# Fitting a nanobody to a winged helix-turn-helix regulator

How does a binder grip a surface that offers so little to hold? This site, on a winged helix-turn-helix transcriptional regulator from Rhodobacterales, has helices rich in alanine and serine, bordered by strands and loops bearing larger, sometimes charged side chains. Covering its small nonpolar patches also means taking water away from the polar groups beside them.

Target sequence: MEQSRVLKSLAAMAHDTRLEIVRLLVPRGDDGLCAGEIAQTLEVSASGLSFHLSQLEHAGLLTSRKESRHVIYAADRAALGGVISYLLNDCCAGAADVSGCIMPSAKTR

Starting nanobody: QLQLVESGGGLVQAGGSMRLSCAASRNYDFFAMGWHRQAPGKQRELVAEIYSWGPRYADSVKGRFTISRDNTKNTVYLQMNSLKVEDTAVYYCAAVVHETVQTYWGQGTQVTVSS

Co-folded model of the target and the binder:
């Protein structure tokens, strides 16, 4: 994954509400949630949510689809994994024995 | 395309009342309609929004402002009571459509509260 794409994704997640959206949607997998469900759960304004969803989708962290009269948003878990992989491979490769970059159950790098 | 037209702004003395209106050019299924404001040198902030499940207000306006909607006229209203000088701002109507989750904005209307 290119650094410029990683930077766009990190910039999009660097906001309290956008991070909470990602945290809410990741466990839902491809089922996702509609905008109304997200707004109610996070207690955010509709216009603010509209902006945040657009920012995350343009950064490639969400996908959307139409179902009946609603738009369903789902986390792009592969895209998120790509960002995490870039950070681990680049950051940890530059500091090979940085234990903070290792997943909780694995100790070898 | 959807257009939002605000009306009702102007000059009012502190302690006074004012009612803003915003008419939508089309009858969409609106997820939300509401009002934001921007004072000189400040960022735009939510004032009030109305959903199918009820209204939401910024803390600074609770108890003084009331948002309501007339679905037959595709119009949202903001009743502003007990106005303060700090309520001076350009007030923008906003609407979010269910089918696209896009926010549409009006052109804004100036509200000026004099002491």
């Amino acid at each position: 994954m290119e650094q410029s794409r990683v930077l766009k994704s990190l910039a999009a997640m660097a906001h309290d509400t956008r991070l909470e959206i990602v945290r809410l949607l990741v466990p839902r997998g491809d089922d996702g949630l509609c905008a109304g469900e997200i707004a109610q759960t996070l207690e955010v304004s509709a216009s603010g949510l509209s902006f945040h969803l657009s920012q995350l989708e343009h950064a490639g962290l969400l996908t959307s689809r139409k179902e009946s009269r609603h738009v369903i948003y789902a986390a792009d878990r592969a895209a998120l994994g790509g960002v995490i992989s870039y950070l681990l491979n680049d950051c940890c490769a530059g500091a090979a024995d940085v234990s903070g970059c290792i997943m909780p159950s694995a100790k070898t790098r | 395309q959807l257009q939002l037209v605000e009306s009702g702004g102007g000059l009012v003395q502190a302690g006074g009342s004012m009612r803003l209106s915003c008419a939508a050019s089309r009858n969409y299924d609106f997820f939300a309609m509401g009002w934001h404001r921007q004072a000189p040198g400040k960022q735009r902030e939510l004032v009030a929004e109305i959903y199918s499940w009820g209204p939401r207000y910024a803390d600074s306006v609770k108890g003084r402002f009331t948002i309501s909607r007339d679905n037959t006229k595709n119009t949202v209203y903001l009743q502003m009571n007990s106005l303060k000088v700090e309520d001076t701002a350009v007030y923008y109507c906003a609407a979010v459509v269910h089918e696209t989750v896009q926010t549409y904005w009006g052109q804004g209307t100036q509200v000026t509260v004099s002491s």

All structures and binding changes here are computed predictions, not laboratory measurements. Numbering runs sequentially along each chain rather than following an antibody scheme. Every edit is to the nanobody, and each variant is built on and compared with the running best, initially the starting design.

## Y51R and E99S

What happens with arginine at position 51 in CDR2 and serine at 99 in CDR3? The variant is predicted to bind more weakly. Tyr51 rests against target Ala46, and Glu99 forms a salt bridge with target Arg69. The variant has no reliable pose, so either burying a charge or losing the bridge could be responsible.

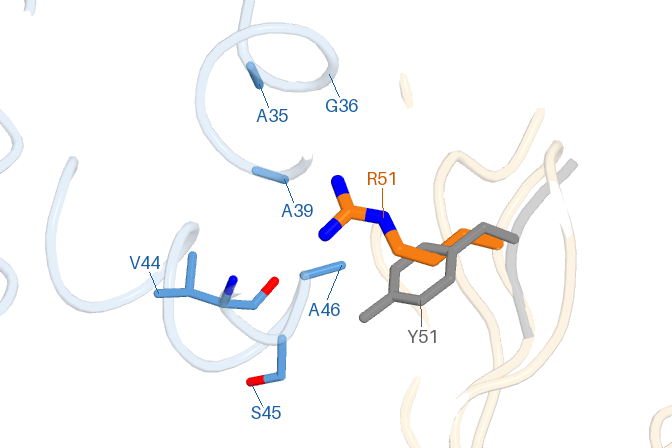
Y51R overlaid on the earlier pose, with the old side chain gray, the new one orange and target residues, including Ala39 and Ala46, blue. Dashes in these pictures mark polar contacts in a single prediction; the text follows the consensus of the predictions, so the two can differ.

## E49K and H98A

How about lysine at 49 in CDR2, with alanine at 98 in CDR3? The pair is computed to be unfavorable. Glu49 hydrogen-bonds to target Ser47 and the backbone of Ala46 and Ser47, while His98 lies against target His70. Lysine cannot accept hydrogen bonds as glutamate does, a plausible cost, but the new pose is uncertain and neither edit is isolated.

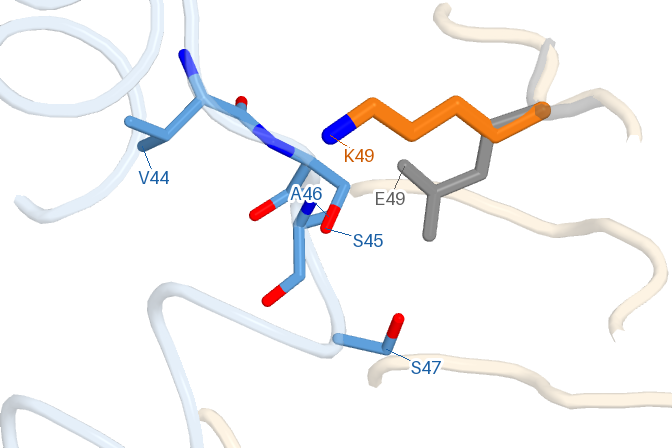
E49K overlaid on the earlier pose, near target Ser45, Ala46 and Ser47.

## V101S

What does serine do at 101 in CDR3? It is expected to hurt. Val101 nestles among target Ala35, Ser50, Val71 and Tyr73, and its backbone hydrogen-bonds to Ser50. No dependable pose emerges for serine, but a small polar group probably fills this largely nonpolar niche poorly.

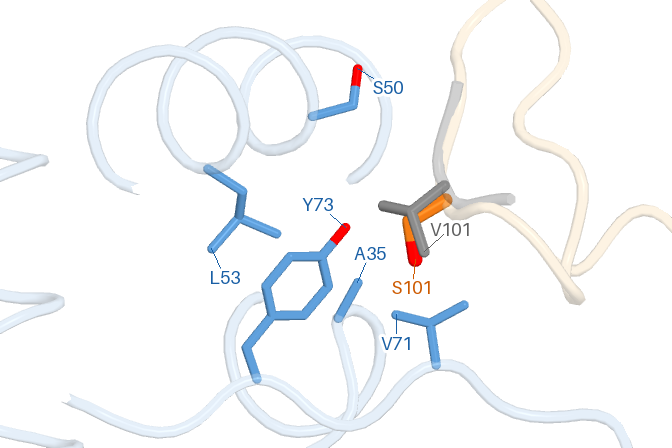
V101S among target Ala35, Ser50, Val71 and Tyr73.

## V96L and T103Y

Suppose CDR3 takes leucine at 96 and tyrosine at 103: what follows? This is a far poorer predicted binder. Val96 touches target Ala46 and Ser47, while Thr103 touches Ser47 and hydrogen-bonds to target Ser50. Both replacements are larger and may crowd the helix, though the variant cannot be placed with confidence.

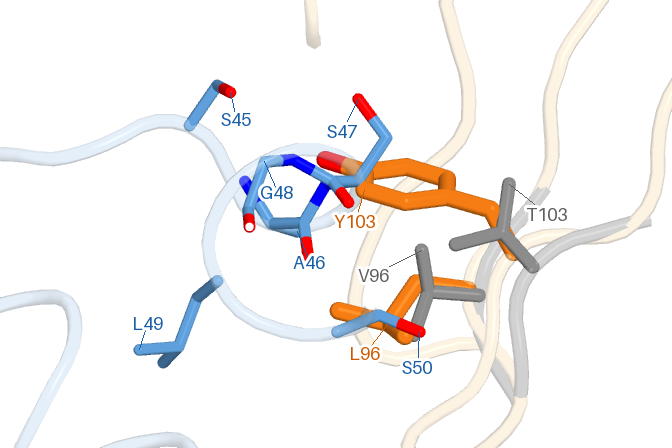
V96L and T103Y overlaid on the earlier pose, near target Ala46, Ser47 and Ser50.

## V101T

How does threonine compare with valine at 101? It is predicted to bind more weakly. Threonine keeps the branched shape but trades a methyl for a hydroxyl. Its contacts are unresolved, yet the result suggests that the niche by target Val71 and Tyr73 favors nonpolar character, and that shape alone is insufficient.

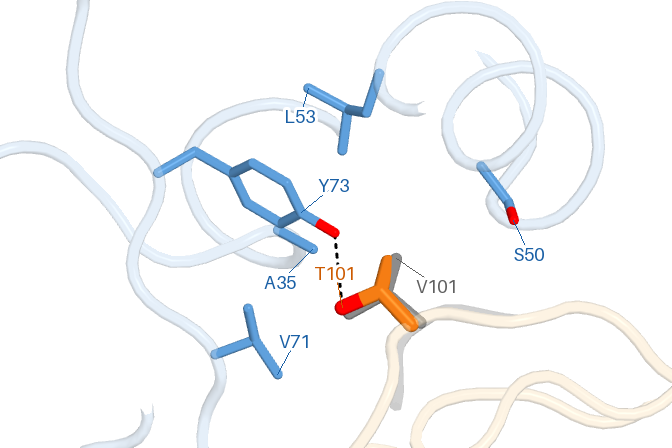
V101T among target Ala35, Ser50, Val71 and Tyr73.

## R56E

What if the charge at 56 in CDR2 is reversed? The edit is computed to be unfavorable. Arg56 hydrogen-bonds to the backbone of target Glu43 and Val44 and leans on Val44. Glutamate cannot donate such bonds and may be repelled by Glu43, although there is no trustworthy pose to check.

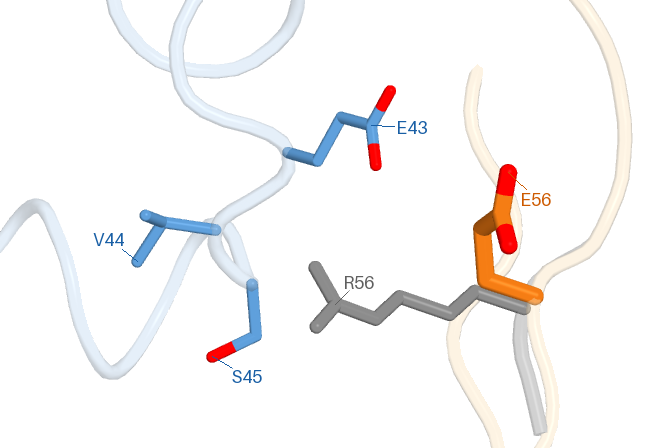
R56E beside target Glu43, Val44 and Ser45.

## H98F

And phenylalanine in place of histidine at 98? This is expected to hurt. His98 lies against target His70, in a region that also carries Arg69. A purely nonpolar ring may suit these polar surroundings less well, but its position remains uncertain.

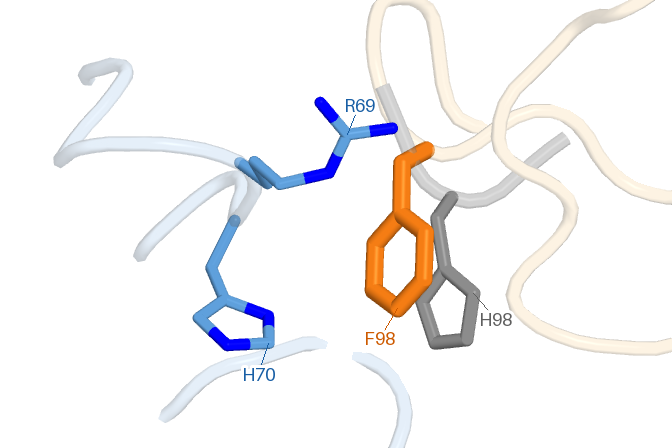
H98F beside target Arg69 and His70.

## Y51F

What comes of removing the hydroxyl from Tyr51? The variant is predicted to bind far more tightly and becomes the running best. Phe51 sits against target Ala46, as tyrosine does. Framework Trp105 gains contact with target Ser47, while Glu49, Arg56 and Val96 lose their packing against target Ala46, Val44 and Ser47, respectively.

These shifts do not readily explain so large a gain. One possibility is that the hydroxyl gives up water on binding without finding a partner, a cost that phenylalanine avoids.

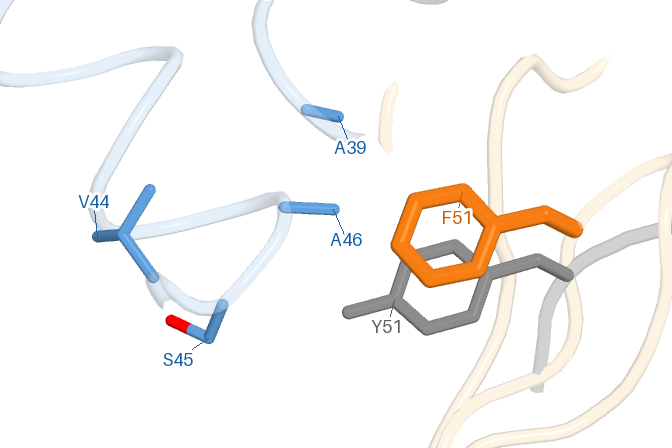
Y51F beside target Ala39, Val44, Ser45 and Ala46.

## V96I

With Phe51 in place, what does isoleucine do at 96? It is computed to be strongly unfavorable. Val96 here touches target Ala46, whereas Ile96 also reaches Ser47, and His98 gains a hydrogen bond to target His70. Added contacts need not mean a better fit: the extra carbon may strain an already close approach.

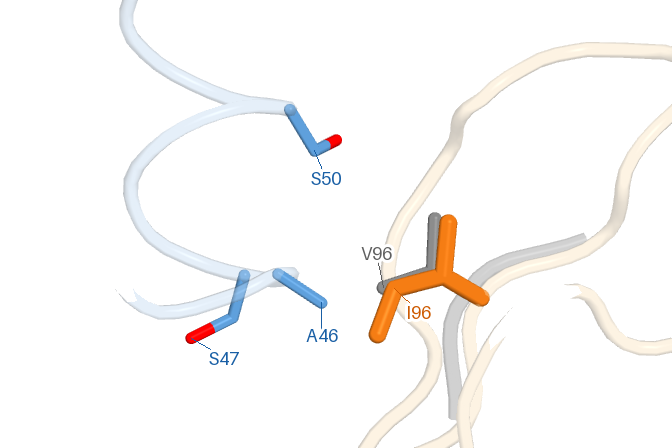
V96I beside target Ala46, Ser47 and Ser50.

## H98K

How does lysine fare at 98? It is expected to help, and joins Phe51 in the running best. In this setting, histidine and lysine alike only graze target Arg69, His70 and Val71. The neighboring Glu99 gains packing against Arg69, so the benefit may be indirect, since lysine's own contacts do not explain it.

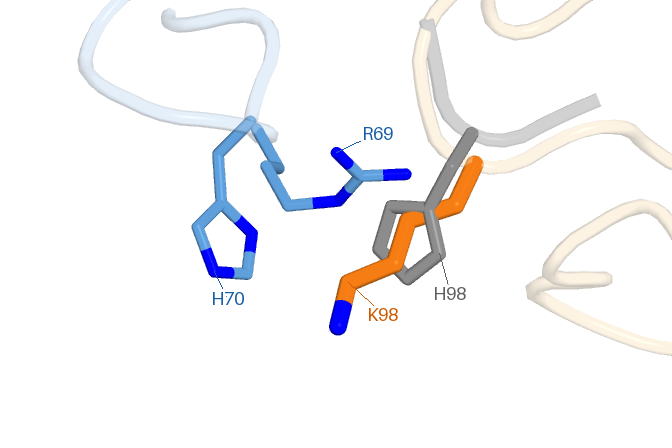
H98K beside target Arg69 and His70.

## F31R and A32V

Turning to CDR1, what about arginine at 31 and valine at 32? The result is a much poorer predicted binder. Phe31 covers target Ala35, Gly36, Ala39 and Ala46, while Ala32 just brushes Ala46. Arginine may bring charge onto a nonpolar patch, or valine may crowd it. The pose is unresolved, and the two effects cannot be separated.

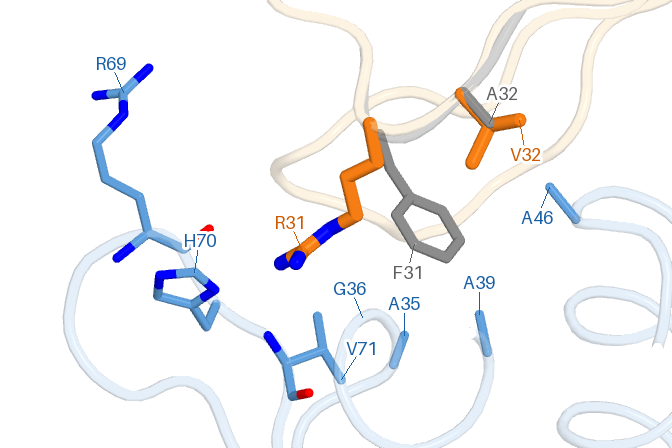
F31R and A32V overlaid on the earlier pose, near target Ala35, Gly36, Ala39 and Ala46.

## R56Q and V96N

What do two amides bring, glutamine at 56 and asparagine at 96? The variant is predicted to bind far more weakly. In the running best, Arg56 hydrogen-bonds to the backbone of target Ala39, Leu42 and Val44, and Val96 meets target Ala46. With no reliable new pose, glutamine's shorter reach and asparagine's polarity are both possible causes.

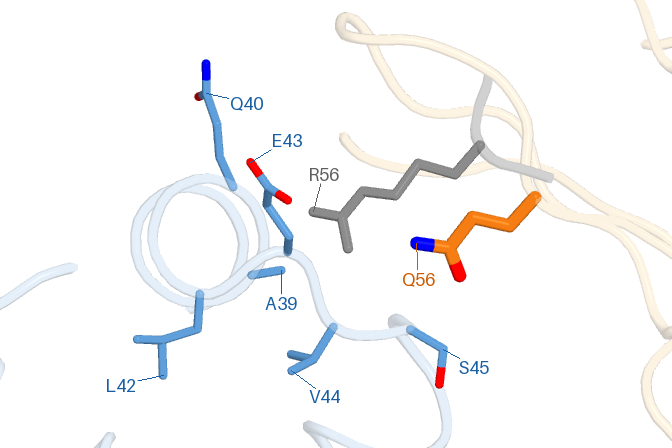
R56Q near target Ala39, Leu42, Glu43 and Val44.

## Y28V and F31L

What if two CDR1 rings give way to valine at 28 and leucine at 31? This is a better predicted binder, and both edits are carried forward. Position 28 has no consistent target contact before or after. Leu31 keeps only target Ala35 from the patch that Phe31 covers, while Phe51 picks up target Ala39. The smaller leucine may let that ring settle in, but neither edit can be credited alone.

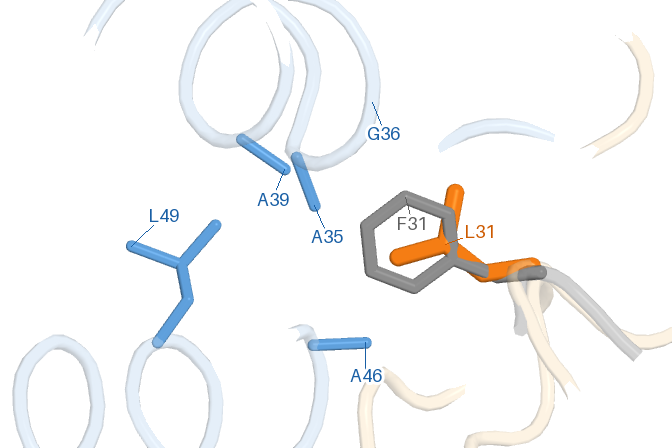
F31L beside target Ala35, Gly36, Ala39 and Ala46.

## D29W

What is the effect of tryptophan at 29 in CDR1? It is expected to hurt badly. In the running best, Asp29 forms a salt bridge with target Arg69. A bulky neutral ring cannot supply that charge pairing, which is a likely cost, though the variant's placement is uncertain.

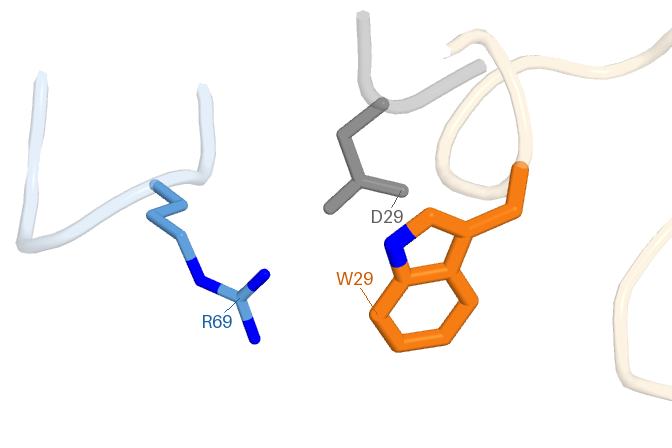
D29W overlaid on the earlier pose, beside target Arg69.

## V101A

Back at 101, where does alanine stand? It is computed to be highly unfavorable. Ala101 retains the backbone hydrogen bond to target Ser50 and the contact with Tyr73, but loses valine's packing against target Ala35, Ser50 and Val71. Because the backbone bond survives, the loss points to the value of filling the niche.

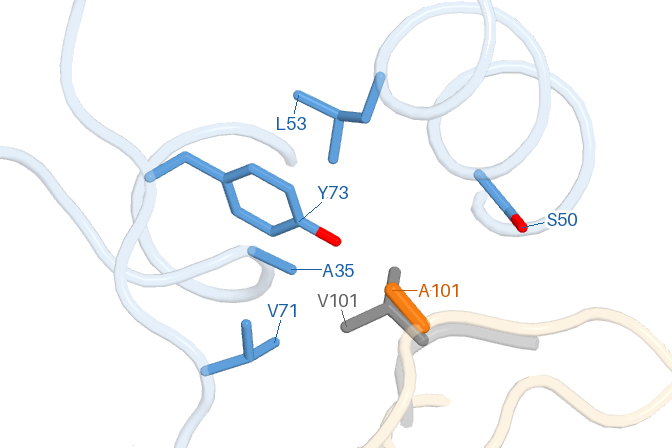
V101A among target Ala35, Ser50, Val71 and Tyr73.

## R56K

What changes when lysine supplies the positive charge at 56? The variant is predicted to bind more weakly. Arg56 hydrogen-bonds to the backbone of target Ala39 and Val44 and rests against Glu43. Lys56 bonds only to the Glu43 backbone, although Glu49 regains packing against target Ala46. Arginine's broad guanidinium group apparently spans the backbone in a way that lysine's amine cannot.

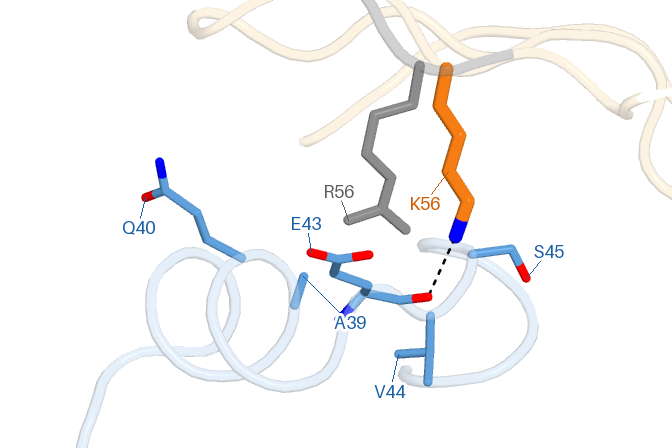
R56K near target Ala39, Glu43 and Val44.

## E49D

And when aspartate supplies the negative charge at 49? This is a far poorer predicted binder. Asp49 keeps the hydrogen bond to the backbone of target Ala46 but loses glutamate's contact with Ser45. The pose shifts, and Leu31 leaves target Ala35. The shorter side chain may preserve its bond at the expense of the fit elsewhere.

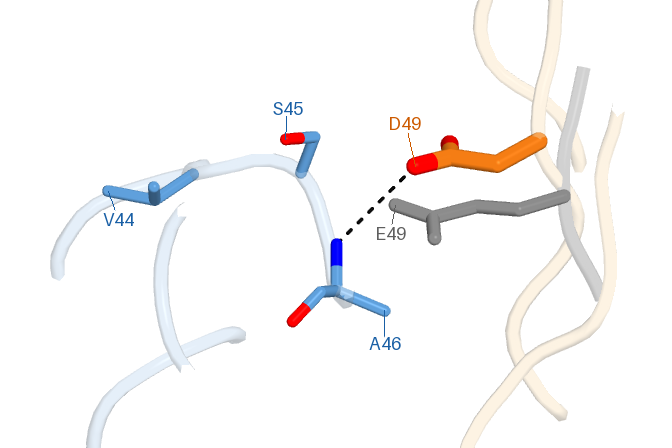
E49D beside target Val44, Ser45 and Ala46.

## V96A and E99A

How does CDR3 respond to alanine at both 96 and 99? The pair is expected to hurt greatly. Val96 lies against target Ala46 and Ser47, and Glu99 against target Arg69. Trimming them probably sacrifices packing and a favorable charge, but no clear pose emerges, and each edit's share is unknown.

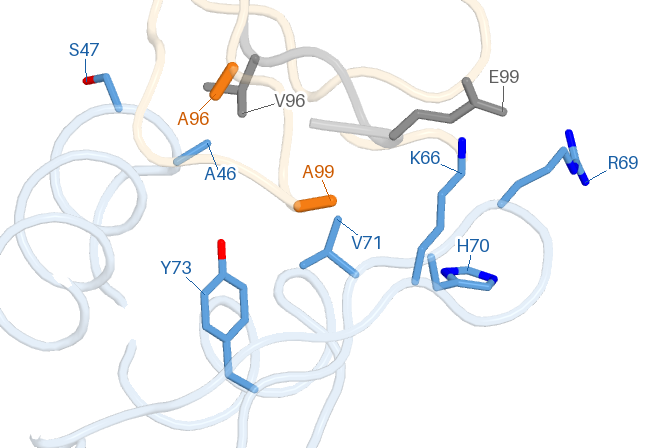
V96A and E99A overlaid on the earlier pose, near target Ala46, Ser47 and Arg69.

## E49K

What does lysine at 49 do on its own? The variant is predicted to bind much more weakly. Glutamate's contacts with target Ser45 and Ala46 disappear. In a different pose, Lys49 hydrogen-bonds to the backbone of target Thr41 and lies against Glu43, forming a salt bridge. That new pairing seems a poor exchange for the original arrangement.

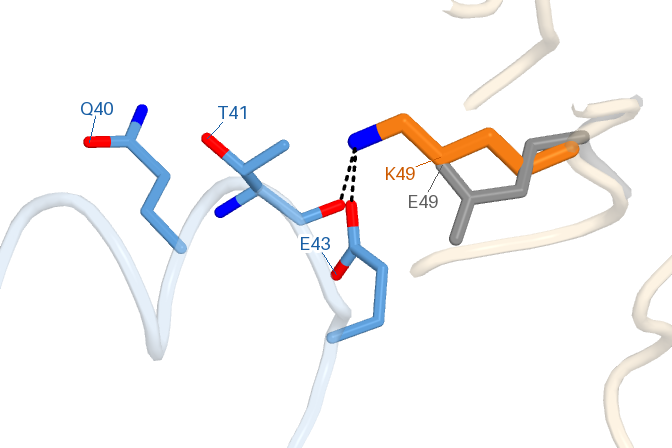
E49K with the old binder overlaid on the new pose, near target Gln40, Thr41 and Glu43.

## What this target asks of a binder

The best design overall carries Y28V, F31L, Y51F and H98K. It is predicted to bind far more tightly than the start, with a confidently modelled interface.

Final nanobody: QLQLVESGGGLVQAGGSMRLSCAASRNVDFLAMGWHRQAPGKQRELVAEIFSWGPRYADSVKGRFTISRDNTKNTVYLQMNSLKVEDTAVYYCAAVVKETVQTYWGQGTQVTVSS

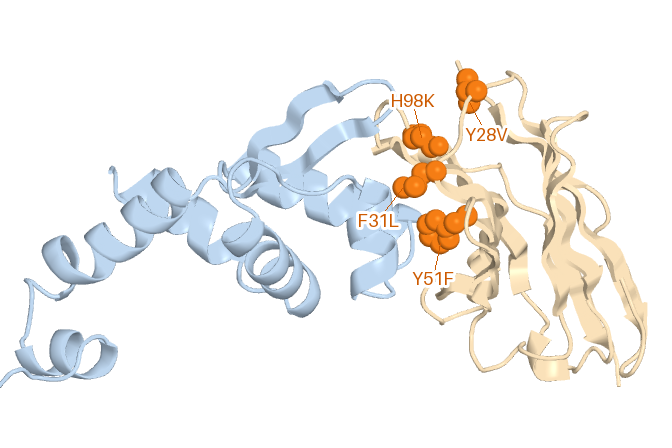
The whole final complex, with the target pale blue, the binder pale orange and side chains that differ from the start as orange spheres.

The predictions favor closely sized nonpolar side chains against the target's helices. Phenylalanine at 51 covers target Ala39 and Ala46, valine at 96 meets target Ala46 and Ser47, and valine at 101 fills the niche by target Ala35, Val71 and Tyr73. Leucine at 31 is favored in company with valine at 28.

They also favor polar groups with the reach to meet the target's backbone, namely glutamate at 49 and arginine at 56, where matching the charge alone falls short. Aspartate at 29 pairs with target Arg69, and lysine is preferred at the peripheral position 98. Glu99 against target Arg69, and hydrogen bonds from His36 and Thr103 to target Ser47 and Ser50, support the modelled interface, though no variant isolates their contributions.

The predictions argue against a ring hydroxyl at 51, extra bulk at 96, a smaller or polar residue at 101, tryptophan at 29, phenylalanine at 98, and shortening or reversing the charged side chains at 49 and 56.